# Shaping a nanobody against a bacterial thioesterase-like protein

An isoleucine on a loop near the target's C-terminus meets both the framework and the binding loops (CDRs) of the starting nanobody. The target is a bacterial fluoroacetyl-CoA-specific thioesterase-like domain-containing protein. All structures and outcomes here are a structural model's predictions, plausible but unmeasured.

Target: MSTNDLKPGLKAEIVTTVDDRLVVKHMGGDGVLSTPNMIGLMERAGIEAVQSHLPEGHTTVGFEVHVKHFGATPKGKKVTVRAELLEVDGRKLRFKVEAHDEDKKVGEGTHRRAIIAIQRKE

Starting nanobody: EVQLVESGGGLVQPGGSLTLSCAASGFTVSSNLMAWYRQAPGKKRELVAFIVDFDYTNYMDSVKGRFTISRDNAKNSVYLQMNSLRAEDTAVYYCAAIDVETLETSWGQGTLVTVSS

A model of the two together, with the target as the first chain:
Amino acid sequence: MSTNDLKPGLKAEIVTTVDDRLVVKHMGGDGVLSTPNMIGLMERAGIEAVQSHLPEGHTTVGFEVHVKHFGATPKGKKVTVRAELLEVDGRKLRFKVEAHDEDKKVGEGTHRRAIIAIQRKE
Amino acid sequence: EVQLVESGGGLVQPGGSLTLSCAASGFTVSSNLMAWYRQAPGKKRELVAFIVDFDYTNYMDSVKGRFTISRDNAKNSVYLQMNSLRAEDTAVYYCAAIDVETLETSWGQGTLVTVSS
């Protein structure tokens, strides 16, 4: 497996509107961005930051999430989720992840993914 | 017991469309990397598309814009929508589930797609 282009500093950003697929409705109302969906967007940003730098037939899978979700983002507002590759250790990758809404940072932390081969030699 | 059963293959004219289905049992499609592979006559089996973690999808270059992988968690099924089919898409198509910890692959039986006038 070649990872020659895989270096710290690779990044990706996802901007999306908080809609019914992404909310939790706790006590009524239209809902706010759920923690699991914020984490899912962070994972997707991590995949997107590195996928084009992997050999064909490879991808990454998440195995560690260490994040805080400290701001609420109401339905209808945009959230921006960013991932930046911090470290490459063999097949293991560590990312800085952040989430901001239109007004404030709402979450941050680290996320680790492992490179796997999904095309096998026959 | 893990099983994958493909369906939807057949004969179609160039420019036509087919939807392949893969019904899974013995595991949950939402918790695995799911993929479609194909094997044309005289060729090695090759990855066509995969879906993983929060519906991230990826495609081989020759099918981008024409093929769509998706899943329906309620039916525990994965699909491959194939549009604008070409003769070079002729192959046996296989559904696969890949255990991300062991890298073991479970395969379906395959479904033949023939694109021909």

Numbering runs sequentially along each chain, without an antibody scheme. Mutations are always in the binder, and each variant is made from and compared with the running best, initially the starting design.

## CDR2 and CDR3 across the site

What does F54N/I98V/L103T do, given that F54 lies on the target's G40 and R44, I98 on I118, and L103 against I116 and R120?

Prediction: The score is essentially unchanged, and the starting design stays. N54 keeps target G40, V98 moves to I116 and T103 to R91. The binder's L33 gains contact with V61 and I116, which may offset Y56 losing E48 and Q51.

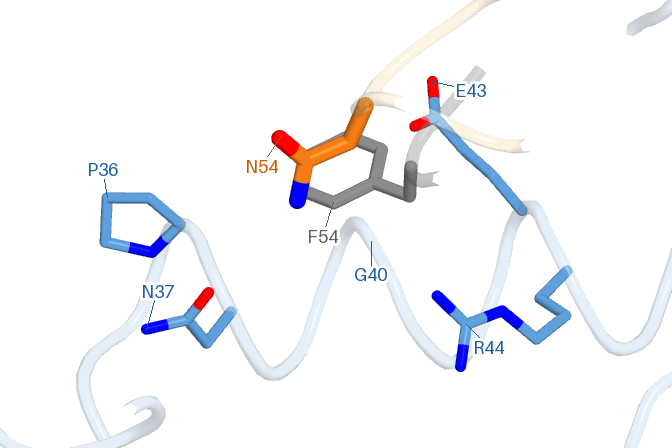
F54N near target G40 and R44, with the old side chain gray, the new one orange and target residues blue. Throughout, dashed lines are the polar contacts of just the one model drawn; some don't hold up in repeat predictions, and the text doesn't count them.

How does Y56E/L103W fare, when Y56 covers the target's helical I47, E48 and Q51, and L103 touches I116?

Prediction: It is far inferior by the score, with no reliable binding arrangement. Glutamate may be repelled by target E48, or tryptophan may be too bulky.

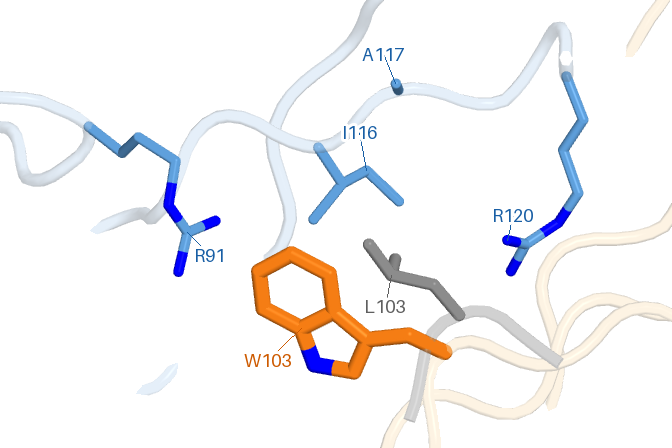
L103W overlaid on the earlier pose, near target R91, I116 and R120.

What follows from V52D/D53G/I98M, where V52 grazes the target's V61, D53 forms a salt bridge with R113 close to E43, and I98 meets I118?

Prediction: The effect is strongly negative, and the binder's placement becomes uncertain. Giving up the salt bridge, loosening the loop with glycine and putting a charge beside target V61 could each contribute.

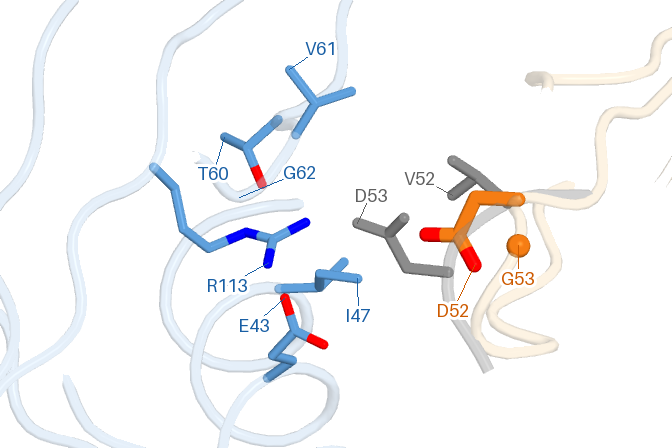
V52D/D53G overlaid on the earlier pose, near target E43, V61 and R113.

What about V52Q alone, replacing the valine that brushes the target's V61?

Prediction: This variant is far superior by the score and becomes the running best. Q52 rests on target I47 and hydrogen-bonds to T59, R113 and the backbone of T60. The binder's R45 and L47 also gain backbone hydrogen bonds to Q119. Glutamine probably reaches polar partners that valine, short and nonpolar, cannot use.

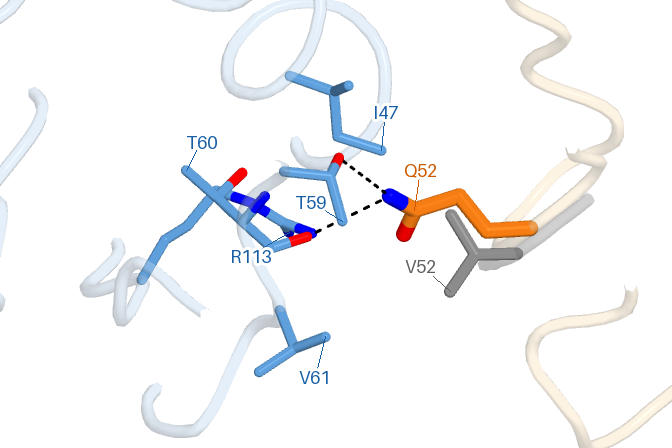
V52Q among target I47, T59, T60 and R113.

With Q52 in place, what does F54K/I98M do, given that F54 contacts the target's G40, E43 and R44, and I98 contacts I118?

Prediction: A large negative effect follows, and no dependable complex emerges. Lysine removes an aromatic face and brings positive charge near target R44, a plausible cause, though I98M may share the blame.

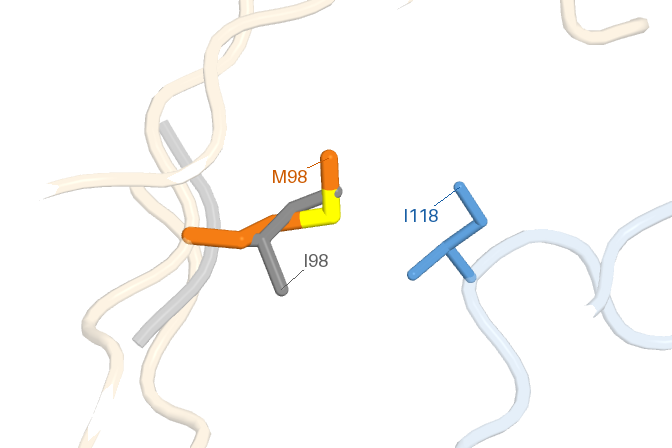
I98M overlaid on the earlier pose, beside target I118.

How does F50L/D53I/L103Y compare, when F50 spans the target's T59 and I118, D53 now skims I47, and L103 sits on I116?

Prediction: By the score it is far inferior, and its docking is unresolved. Leucine may not span what the F50 ring does, but no contacts are available to single out a cause.

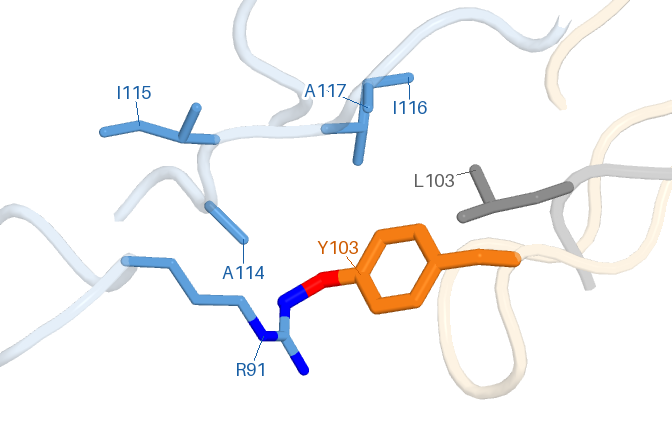
L103Y near target R91, I116 and A117.

## CDR2 along the helix and strand

What comes of F54W/D55E, with F54 lying along the target's G40, E43 and R44, and D55 just reaching R44?

Prediction: The effect is negative. W54 keeps target G40 and R44 but loses E43 and the backbone hydrogen bond to R44, while E55 stays peripheral. The larger ring may shift the loop against the helix.

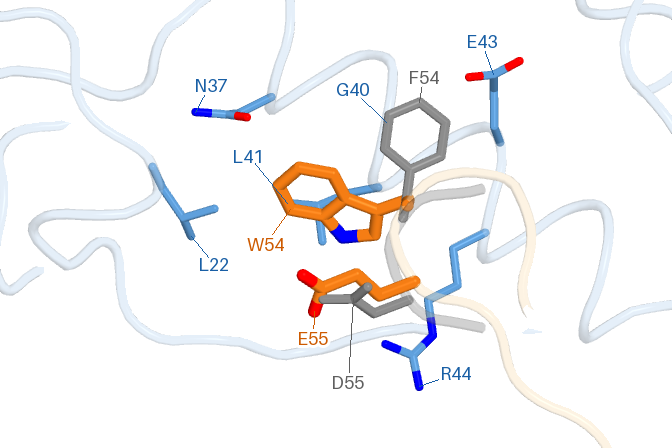
F54W/D55E beside target G40, E43 and R44.

What does Q52I/I98M/V100L do, when Q52 hydrogen-bonds to the target's T59, T60 and R113, I98 touches I118, and V100 touches V61 and I116?

Prediction: The variant is inferior by the score. I52 makes only glancing contact, M98 keeps target I118, and L100 keeps V61 alone. Isoleucine's side chain cannot form hydrogen bonds, which is the likeliest cost.

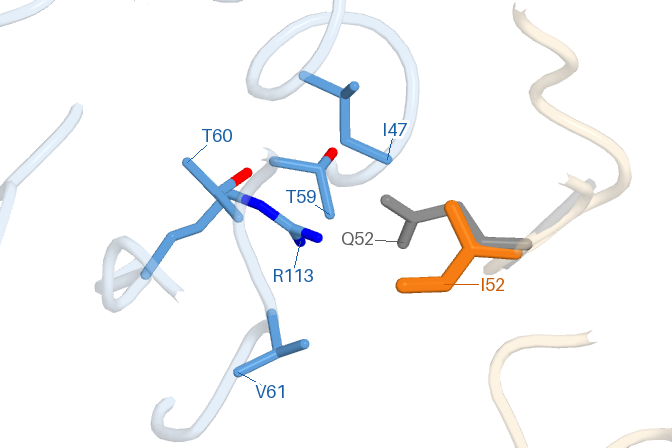
Q52I among target I47, T59, T60 and R113.

And Q52N/F54N/L103I, with Q52 in that same polar network, F54 on the helix and L103 on the target's I116?

Prediction: Here the effect is negative. N52 merely brushes target I47, N54 retains only R44, and I103 still meets I116. Asparagine has glutamine's amide on a chain one carbon shorter, so it probably falls short, although reduced packing at 54 may also count.

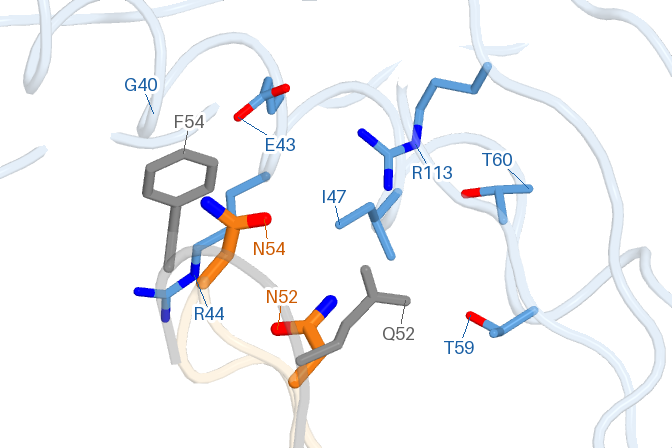
Q52N/F54N near target R44, I47, T59 and R113.

What happens with N58S, at an asparagine in light contact with the target's Q51?

Prediction: The score marks it inferior. S58 has no lasting contact with the target. Serine may be too short, though so faint a contact hardly explains the result.

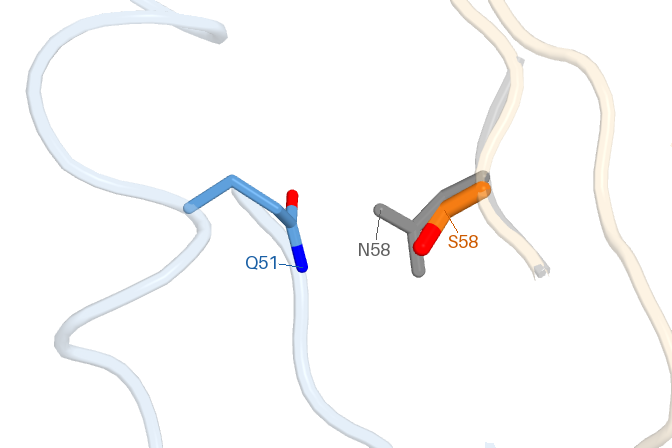
N58S beside target Q51.

How does Q52F/Y56F/V100A fare, when Q52 bonds to the target's T59, T60 and R113, Y56 covers R44, I47, E48 and Q51, and V100 meets V61 and I116?

Prediction: It comes out inferior by the score. F52 and A100 each touch target V61, and F56 keeps I47, E48 and Q51. The binder's L103 and T105 gain hydrogen bonds to R120, apparently too little to make up for those of Q52.

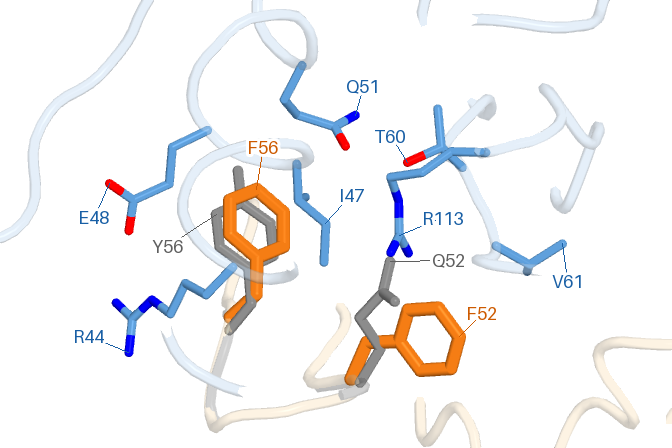
Q52F/Y56F near target I47, E48, Q51 and V61.

## CDR3 and the edges of the site

What does Y56F/V100E/E101K do, with Y56 on the target's helix, V100 on V61 and I116, and E101 lacking a steady partner?

Prediction: The effect is positive, making this the running best. F56 holds target I47, E48 and Q51, E100 touches V61, and K101 stays free. Elsewhere, binder K44 gains contact with E122, F54 with L41, and M60 with E56. The tyrosine hydroxyl seems dispensable and the binder may settle differently, but no single mutation can be credited.

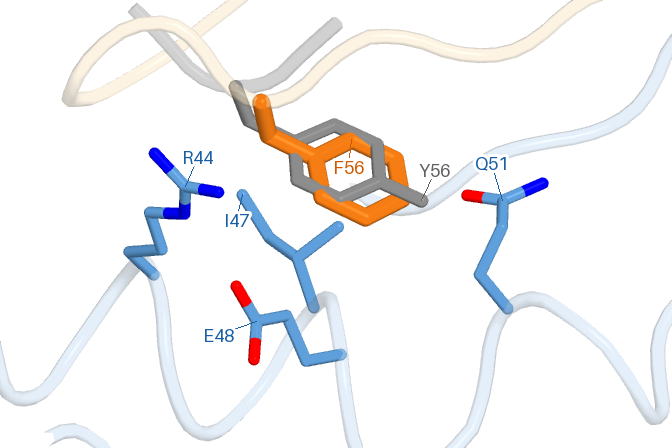
Y56F along target R44, I47, E48 and Q51.

What about E100L/T105Y, where E100 rests on the target's V61 and T105 grazes R120?

Prediction: The score is about level, so neither mutation is kept. L100 still touches target V61, while Y105 lies against I118 and R120 and hydrogen-bonds to the I118 backbone. Losses elsewhere, including binder K44 against E122 and F54 against N37, may cancel these gains.

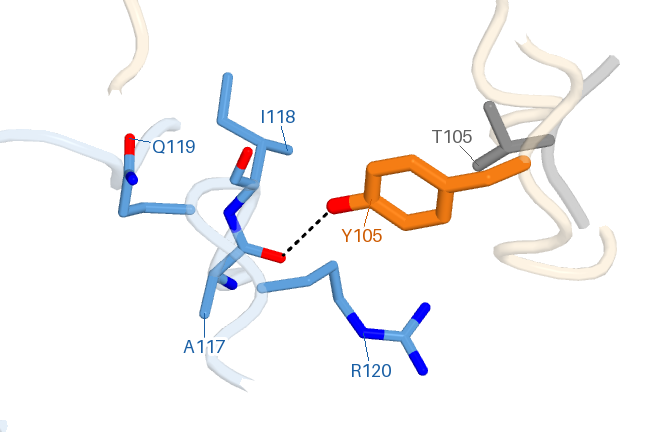
T105Y beside target I118, Q119 and R120.

## CDR1 alongside CDR2

What results from L33N/D53S/F56R, when L33 touches the target's I118, D53 pairs with R113 near E43, and F56 covers I47, E48 and Q51?

Prediction: The effect is sharply negative, leaving no trustworthy placement. Swapping hydrophobic side chains for polar ones probably undermines packing on both loop and helix.

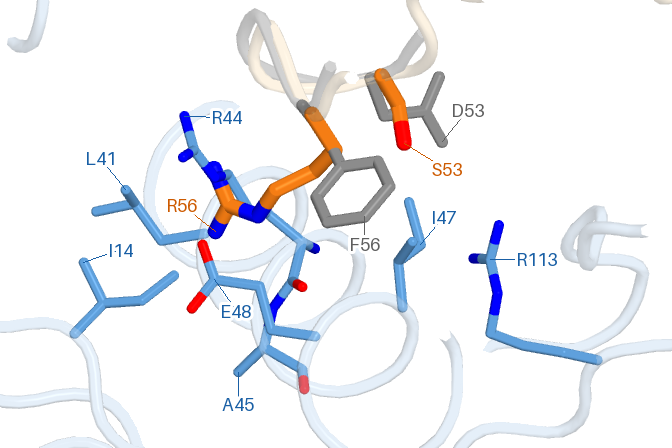
D53S/F56R overlaid on the earlier pose, near target I47, E48 and R113.

How does L33D/N58R compare, with L33 on the target's I118 and N58 now resting on Q51?

Prediction: It is far inferior by the score, and the model cannot seat it with confidence. Burying aspartate among hydrophobic target residues is probably costly, and arginine may crowd Q51.

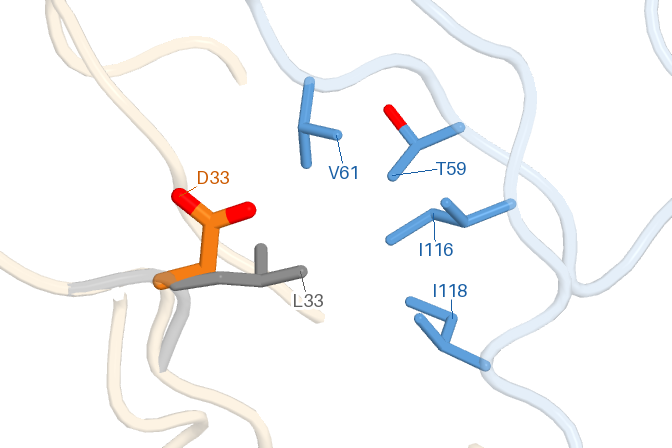
L33D overlaid on the earlier pose, among target V61, I116 and I118.

What does L33I/D53Q do, given that L33 meets the target's I118 and D53 sits near both positive R113 and negative E43?

Prediction: The variant is superior by the score and becomes the running best. Q53 lies against target E43 and hydrogen-bonds to it, I33 only skims T59, V61 and I116, and binder L47 loses its backbone bond to Q119. Replacing charge repulsion with a hydrogen bond plausibly outweighs the lost salt bridge, though neither mutation is tested alone.

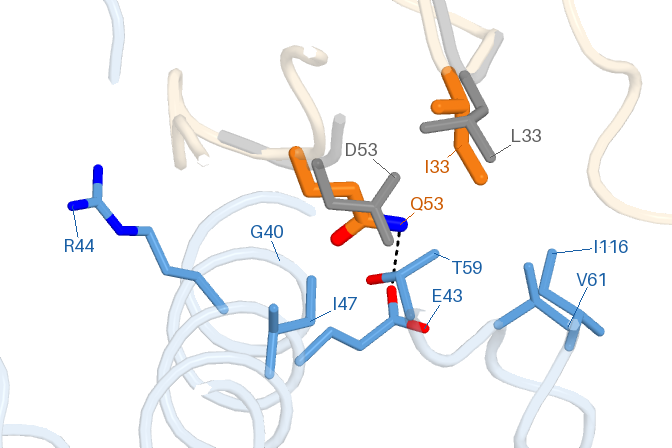
L33I/D53Q near target E43, T59, V61 and I116.

## The whole interface

The overall best design carries L33I/V52Q/D53Q/Y56F/V100E/E101K. It is far superior to the start by the score, and its interface is confidently predicted.

Final nanobody: EVQLVESGGGLVQPGGSLTLSCAASGFTVSSNIMAWYRQAPGKKRELVAFIQQFDFTNYMDSVKGRFTISRDNAKNSVYLQMNSLRAEDTAVYYCAAIDEKTLETSWGQGTLVTVSS

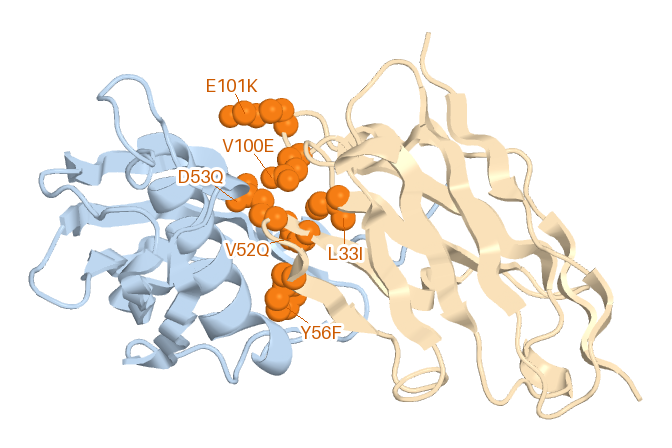
The final complex, with the target pale blue, the binder pale orange and side chains that differ from the start as orange spheres.

The predictions favor glutamine at binder position 52 most clearly, as a neutral side chain long enough to hydrogen-bond to target T59 and T60. Another glutamine at 53 appears to suit E43. Phenylalanines at 54 and 56 cover the target's helix from N37 to Q51, with binder N58 alongside.

Around target I118, the favored surface is hydrophobic and comes from binder L47, F50 and I98, while Y37 hydrogen-bonds to the I118 backbone and L103 covers I116. Position 33 seems best kept aliphatic, whereas 100 reaches target V61 with varied side chains.

The predictions disfavor replacing Q52 or shortening N58 to serine. They also argue against charges at 33, 52, 54 and 56, although those warnings come from variants with several mutations.